User: The target is the biotin carboxyl carrier protein of acetyl-CoA carboxylase, from the Cyanobacteriota/Melainabacteria group.

Target sequence: MADWDLVKKLIQMVKEEDISGLAIEEKGVKYEVRREKGGPAPIPHTSHLIPLSSSPVPAKTDEDDGLIAITSPMVGTFYRSPSPEAPVFVQTGDEVEPGKVVCVIEAMKLFNEIEAEVRGKIVKVLAENGKPVEYGQKLFLIKKA

Starting minibinder: GPPPVPRREAMLWYLWFKEMVRKLRKLGGDVREYRRVAREMERRLDRGEYEYAAREVARRSAEVLREIRRLQ

The two are predicted to dock like this:
Amino acid sequence: MADWDLVKKLIQMVKEEDISGLAIEEKGVKYEVRREKGGPAPIPHTSHLIPLSSSPVPAKTDEDDGLIAITSPMVGTFYRSPSPEAPVFVQTGDEVEPGKVVCVIEAMKLFNEIEAEVRGKIVKVLAENGKPVEYGQKLFLIKKA
Amino acid sequence: GPPPVPRREAMLWYLWFKEMVRKLRKLGGDVREYRRVAREMERRLDRGEYEYAAREVARRSAEVLREIRRLQ
Repeated sequence: MADWDLVKKLIQMVKEEDISGLAIEEKGVKYEVRREKGGPAPIPHTSHLIPLSSSPVPAKTDEDDGLIAITSPMVGTFYRSPSPEAPVFVQTGDEVEPGKVVCVIEAMKLFNEIEAEVRGKIVKVLAENGKPVEYGQKLFLIKKA
Repeated sequence: GPPPVPRREAMLWYLWFKEMVRKLRKLGGDVREYRRVAREMERRLDRGEYEYAAREVARRSAEVLREIRRLQ
């Protein structure tokens, strides 16, 4: 059984101690909180078998069209609003600035606020509320100011 | 009674509320009461009072949104 109080304490300790992460395991359930920016390591594979199944490419800034993507820093579930009837964090046409929370990614009962890193206008929302997203998956397109 | 508010929804409401309070502050609004509300709701969430926190935050969010609209 997962202990929510323990998870909250892990989150708090990561924030307060300025550490890169903590992991615990209880009753066969592992909880891990990390603050890494690391990309996945390359996986060796044979040339006649090409499963591109598990190595997501780090998100590209899609500046070819003057647009920049906000990408997911982790595997998890995308939320743009607290409930179906609640207002979203941002919508198409909204102006954002660095530090503006645009969505939340939930992973293993942890809630990670995703912030805009550049000033601009939301052009498109690319992920669906309540659906899984992968590392590097594009969540929003922003037209840079 | 009404169905309980799951922890996920309560946490999302709390985080959404904090972001709206930040917006009000940047517009020059008075956020003292809303900061007090946020601290109280964090304590209630820590105690597992998800339904209370979600409903109170949602109610107070309507006030914050009205003030944001007034200042825009």

Reply: Every structure and binding outcome here is a computed prediction, not a measurement.

User: The binder mutation Arg8Trp leaves predicted binding about the same as in the starting design. True or false?

Reply: False; the variant is predicted to bind worse. Arg8, on the binder's first helix, forms a salt bridge with target Glu106, hydrogen-bonds to Tyr79 and rests against Tyr79 and Phe111. With tryptophan, no reliable bound arrangement emerges. A rigid, neutral ring probably cannot replace that mix of charge and packing.

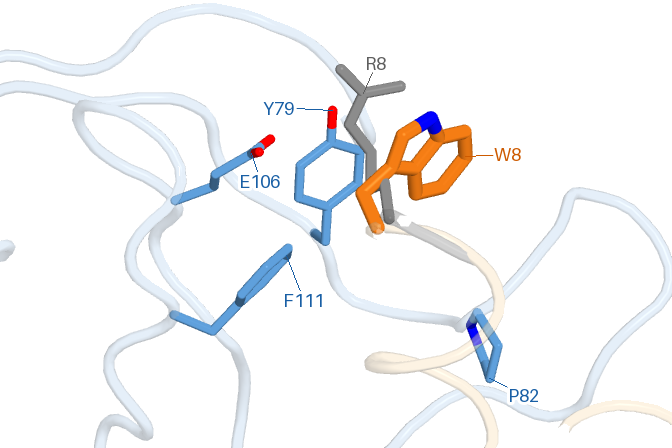
Arg8Trp is overlaid on the earlier pose, with the old side chain gray, the new one orange, and target Tyr79, Pro82, Glu106 and Phe111 blue. The close-ups each come from a single predicted structure, whose polar contacts are dashed; the text follows the consensus of the predictions, so the two can differ.

User: Does Leu12Met weaken the interaction?

Reply: Yes, the predicted interaction weakens. Binder Leu12 sits in a hydrophobic patch formed by target Tyr79, Pro82, Val104 and Phe111, and the methionine variant cannot be placed with confidence. Methionine is also nonpolar, so the patch may depend on leucine's particular shape.

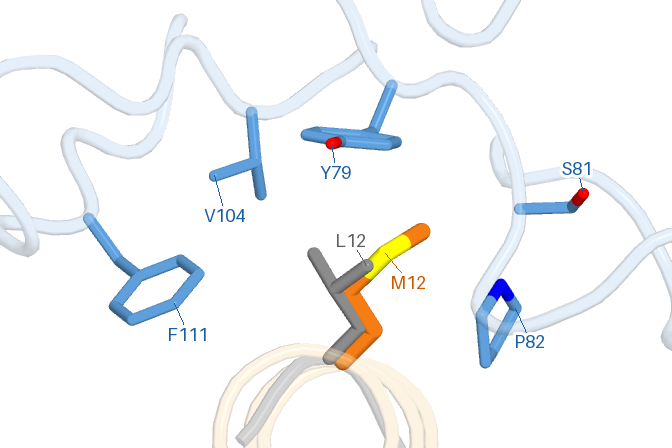
Leu12Met is overlaid on the earlier pose beside target Tyr79, Pro82, Val104 and Phe111.

User: In which direction does Leu45Asp push binding?

Reply: Downward, in the prediction. Leu45, on the binder's second helix, has no consistent contact with the target, yet aspartate leaves the complex uncertain. Contacts don't explain this, though the charge might disturb the binder's own fold.

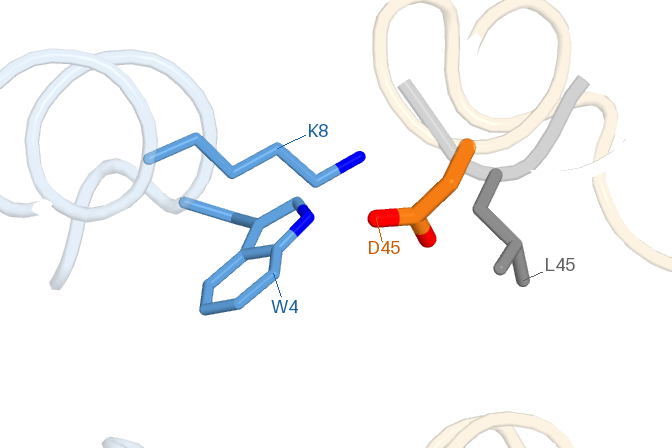
Leu45Asp is overlaid on the earlier pose with target Trp4 and Lys8.

User: Does Leu45Trp improve binding, or is it a liability?

Reply: It's a predicted liability. Again there is no lasting contact to lose, and no dependable complex results. Since both a small acid and a large aromatic fare worse, leucine may simply fit the binder's structure better.

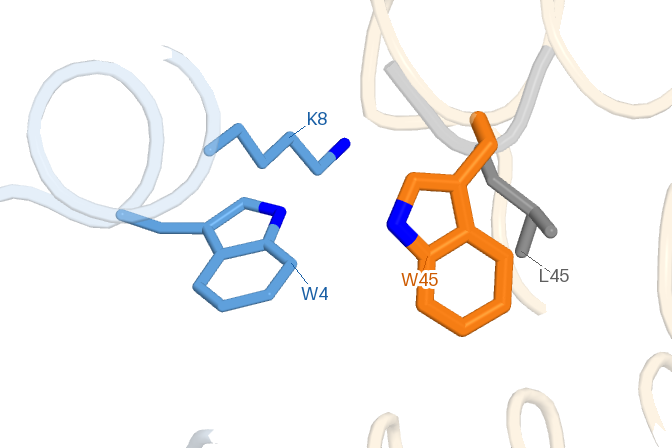
Leu45Trp is overlaid on the earlier pose with target Trp4 and Lys8.

User: The Arg7Asp variant and the starting design bind about equally. True or false?

Reply: False; the variant is expected to bind worse. Arg7, on the binder's first helix, hydrogen-bonds to the backbone of target Lys109. With aspartate the binder's placement is unclear, plausibly because this short, acidic side chain cannot donate such a bond.

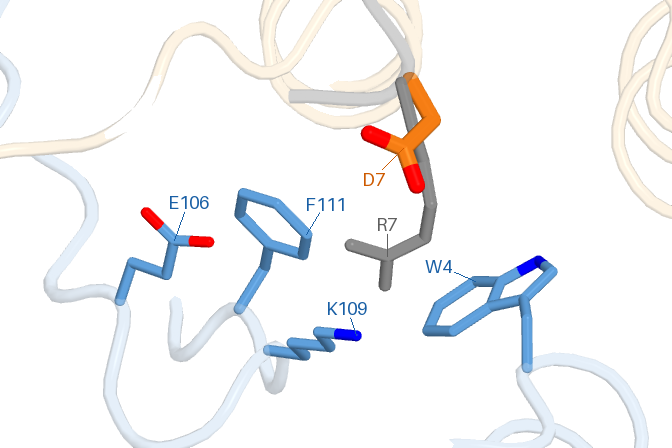
Arg7Asp is overlaid on the earlier pose near target Glu106, Lys109 and Phe111.

User: Does Leu12Ile/Trp13Tyr weaken the interaction?

Reply: Yes, modelled binding is weaker. Binder Leu12 occupies the hydrophobic patch, while its neighbor Trp13 lies against target Pro82 and Ala86. The variant has no convincing bound position. Altered branching or a smaller ring could spoil the fit, but this design doesn't separate the two.

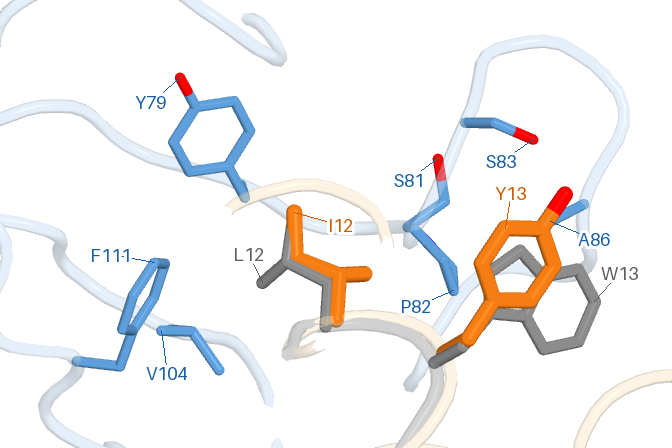
Leu12Ile/Trp13Tyr is overlaid on the earlier pose beside target Tyr79, Pro82, Ala86, Val104 and Phe111.

User: In which direction does Trp16Tyr push binding?

Reply: Sharply upward in the prediction, making this the best design so far. Trp16, on the binder's first helix, touches target Pro82, Pro87 and Phe89 and hydrogen-bonds to the backbone of Pro87 and Val88. Tyrosine keeps the packing without those bonds. The binder also shifts, and its Arg8 now packs against target Glu106. The smaller ring may let the whole helix seat better, outweighing the lost hydrogen bonds.

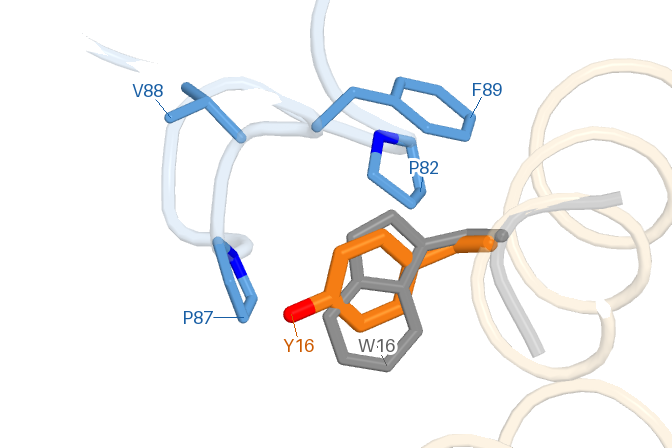
Trp16Tyr is shown with target Pro82, Pro87, Val88 and Phe89.

User: With Tyr16 carried forward, does Trp13Val improve binding, or is it a liability?

Reply: It's a large predicted liability. Binder Trp13 covers Pro82 and Ala86 in a target loop, and with valine the complex becomes unreliable. Valine is probably too small to replace the broad ring surface that suits packing against proline.

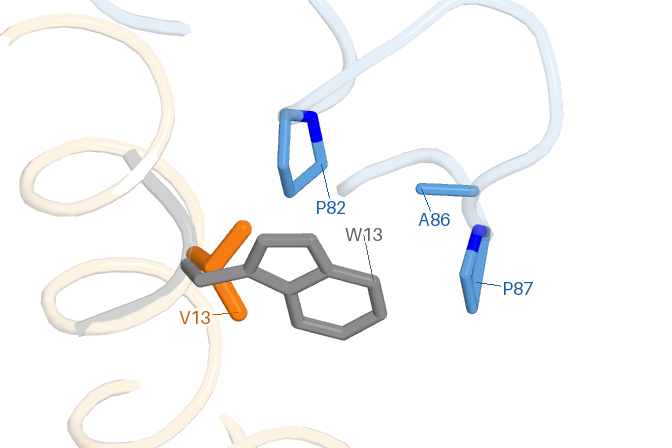
Trp13Val is overlaid on the earlier pose beside target Pro82, Ala86 and Pro87.

User: The Glu51Thr variant and the best design so far bind about equally. True or false?

Reply: False; the variant is predicted to bind better, and Thr51 is kept. This position is on the binder's third helix, where neither glutamate nor threonine consistently touches the target. The contacts offer no explanation for the gain.

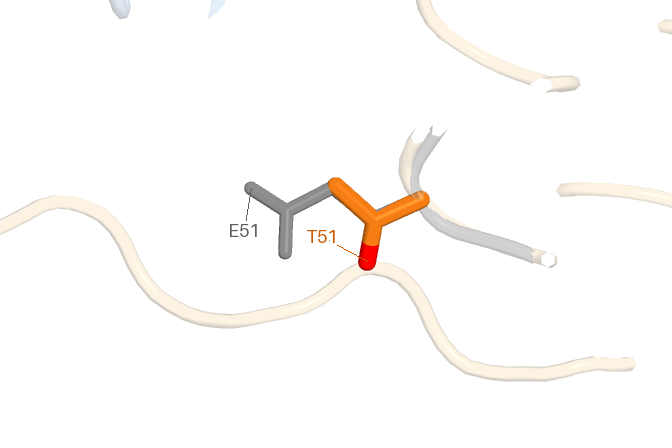
Glu51Thr is shown with the old binder overlaid on the new pose and no target residue close enough to draw.

User: Does Val5Tyr/Glu19Val weaken the interaction?

Reply: Yes, predicted binding falls steeply. Val5 lies in a binder loop with no regular target partner. Glu19, on the first helix, forms a salt bridge with target Lys100, hydrogen-bonds to the Val101 backbone and packs against Phe89, Lys100 and Val101. The variant cannot be placed reliably. Losing the polar contacts or putting a beta-branched residue in the helix could matter, but so could Tyr5.

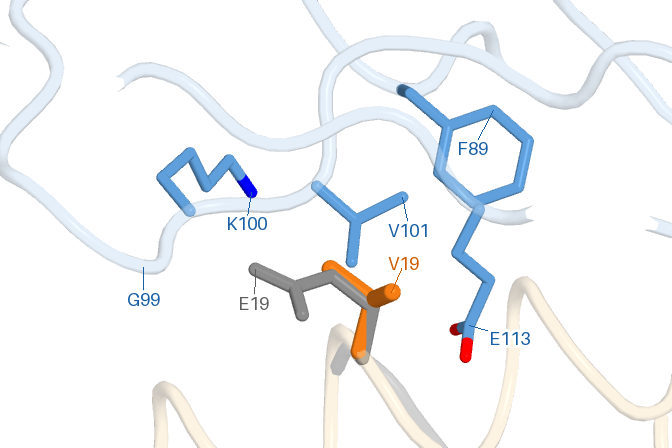
Glu19Val is overlaid on the earlier pose near target Phe89, Lys100 and Val101.

User: In which direction does Pro3Asn/Arg7Val push binding?

Reply: Far downward, as modelled. Binder Pro3 is a loop residue without a lasting target contact, whereas Arg7 bonds to the backbone of target Lys109. No trustworthy complex emerges. Valine's side chain cannot make that bond, which fits the Arg7Asp result, although replacing the proline may contribute.

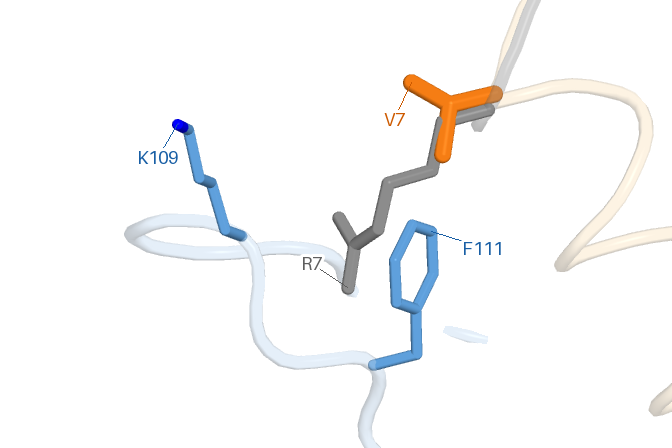
Arg7Val is overlaid on the earlier pose beside target Lys109 and Phe111.

User: Does Lys23Glu improve binding, or is it a liability?

Reply: It's a serious liability in the prediction. Lys23, on the binder's first helix, has no steady partner on the target. Glutamate gains a salt bridge with target Lys100, but the binder shifts and its Trp13 loses a contact it had with target Pro87. Binder Glu19 already pairs with Lys100, so two acids a helical turn apart may repel each other or compete for it.

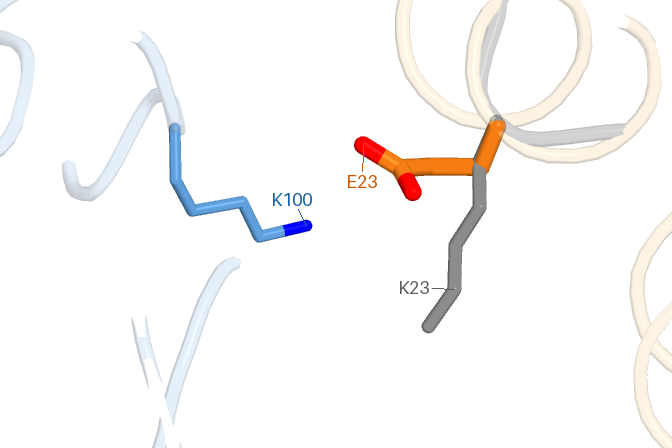
Lys23Glu is shown with target Lys100, the old binder overlaid on the new pose.

User: The Tyr16Ile/Glu19Met variant and the best design so far bind about equally. True or false?

Reply: False; its computed binding is far worse. Binder Tyr16 nestles against target Pro82, Pro87 and Phe89, and Glu19 engages target Phe89, Lys100 and Val101. With both replaced, the bound arrangement is uncertain. The missing ring, the lost polar contacts or methionine's bulk could each be responsible.

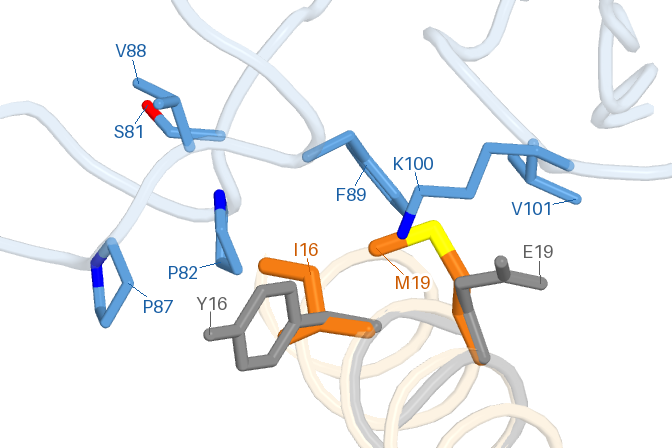
Tyr16Ile/Glu19Met is overlaid on the earlier pose with target Pro82, Pro87, Phe89, Lys100 and Val101.

User: Does Glu19Ala/Lys23Glu weaken the interaction?

Reply: No, the predicted interaction tightens, and both mutations join the best design so far. Binder Ala19 gives up glutamate's salt bridge and hydrogen bond but still touches target Phe89 and Val101. Glu23 takes over the pairing with target Lys100, despite lying near the like-charged Glu97, and binder Arg22 gains a salt bridge with target Glu115.

Lys23Glu alone does much worse, so its effect depends on position 19. Alanine plausibly removes the competition between the acids, though this doesn't show how Glu19Ala would fare alone.

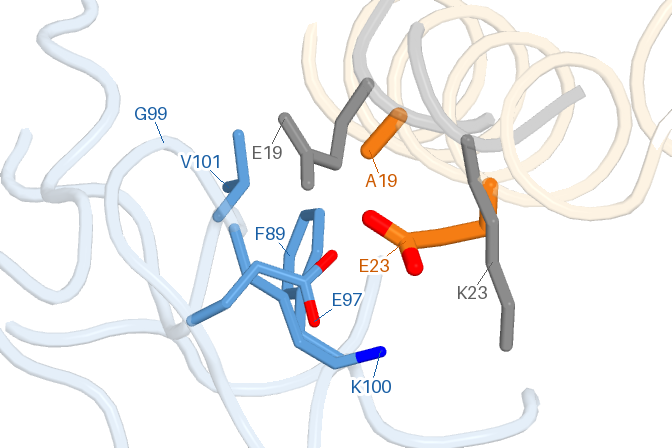
Glu19Ala/Lys23Glu is shown with target Phe89, Glu97, Lys100 and Val101.

User: In which direction does Lys26Thr push binding?

Reply: Predicted binding goes down. Lys26, on the binder's first helix, forms a salt bridge with target Glu97, while threonine makes no stable contact. The lost charge pair is the likely cause, and lysine may also ease the repulsion between that glutamate and binder Glu23.

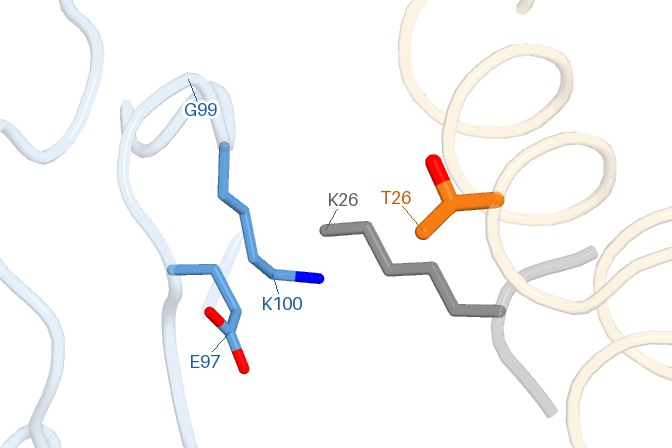
Lys26Thr is shown with target Glu97, Gly99 and Lys100.

User: Does Arg8Val/Glu23Leu improve binding, or is it a liability?

Reply: It's predicted to be a major liability. Binder Arg8 engages target Tyr79, Glu106 and Phe111, and Glu23 pairs with target Lys100. The nonpolar replacements can form neither salt bridge, and no credible complex appears. Arg8Trp also suggests that the arginine matters, but either mutation could contribute here.

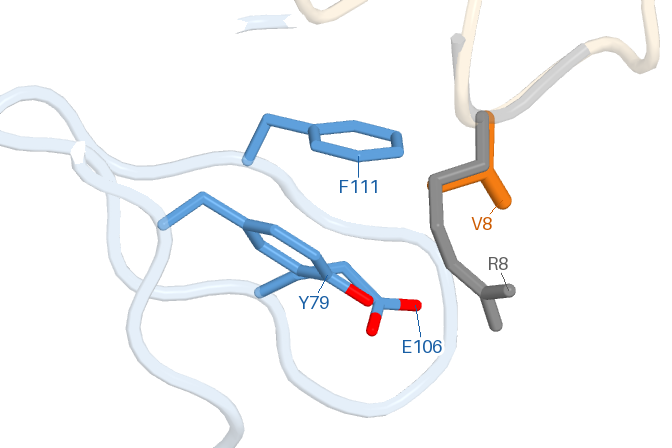
Arg8Val is overlaid on the earlier pose beside target Tyr79, Glu106 and Phe111.

User: The Met11Gln/Leu12Ile variant and the best design so far bind about equally. True or false?

Reply: False; the variant is expected to bind much worse. Binder Met11 and Leu12 both lean on Phe111 in a target strand, with Leu12 also reaching target Tyr79, Pro82 and Val104. The variant's placement is unresolved. Polar glutamine and beta-branched isoleucine may each suit this patch poorly, but neither is tested alone.

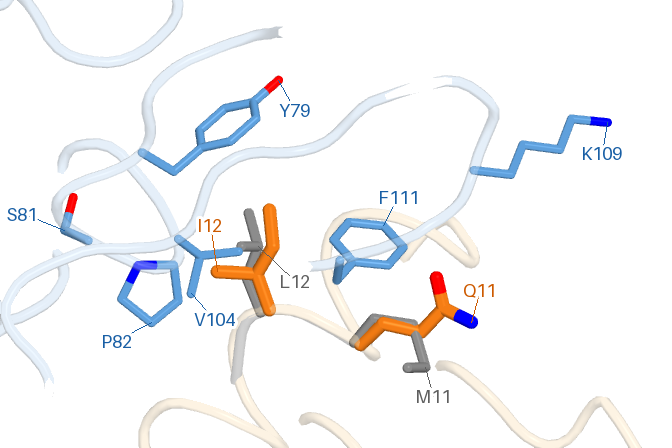
Met11Gln/Leu12Ile is overlaid on the earlier pose near target Tyr79, Pro82, Val104 and Phe111.

User: Does Leu12Tyr weaken the interaction?

Reply: Yes, the modelled interaction weakens greatly. Leucine fits among target Tyr79, Pro82, Val104 and Phe111, whereas tyrosine leaves the binder without a well-defined position. Its ring is probably too large. Together with Leu12Met, this suggests a site that selects for shape as well as hydrophobicity.

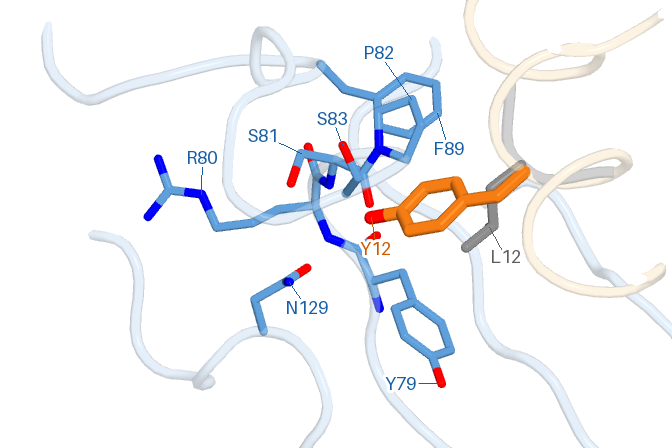
Leu12Tyr is overlaid on the earlier pose beside target Tyr79, Ser81, Pro82 and Phe89.

User: Which design is best overall?

Reply: The one carrying Trp16Tyr/Glu19Ala/Lys23Glu/Glu51Thr. It is predicted to bind far better than the starting design, with a confidently modelled interface.

Its sequence is: GPPPVPRREAMLWYLYFKAMVRELRKLGGDVREYRRVAREMERRLDRGEYTYAAREVARRSAEVLREIRRLQ

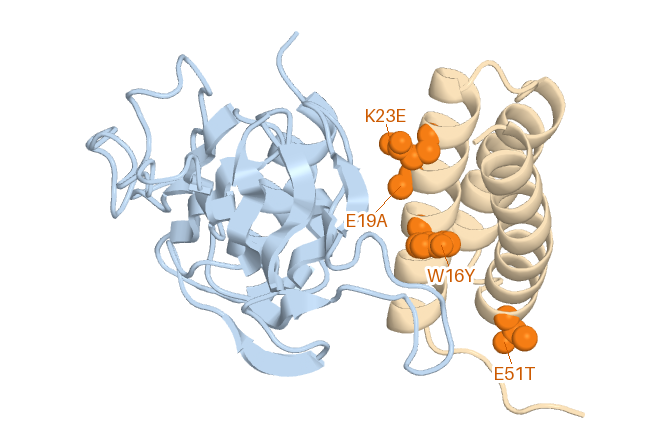
The whole final complex is shown with the target pale blue, the binder pale orange and the side chains that differ from the start as orange spheres.

User: What does this target want from a binder?

Reply: The predictions favor a helix with a nonpolar center and charged ends. In the center, binder Met11, Leu12 and Leu15 cover the surface around target Val104 and Phe111, with leucine preferred at 12. Aromatic Trp13 and Tyr16 meet the target loop around Pro82, and tyrosine does much better than tryptophan at 16.

At one end, binder Arg7 bonds to the backbone of target Lys109, and Arg8 engages target Tyr79 and Glu106. At the other, binder Arg22, Glu23 and Lys26 pair with target Glu115, Lys100 and Glu97 respectively, alongside a small alanine at binder position 19. Outside the interface, the binder's Leu45 and Thr51 are favored for reasons the contacts don't reveal.

The predictions argue against replacing the binder's Arg7, Arg8 or Lys26, reshaping Leu12, shrinking Trp13, or placing glutamate at both 19 and 23.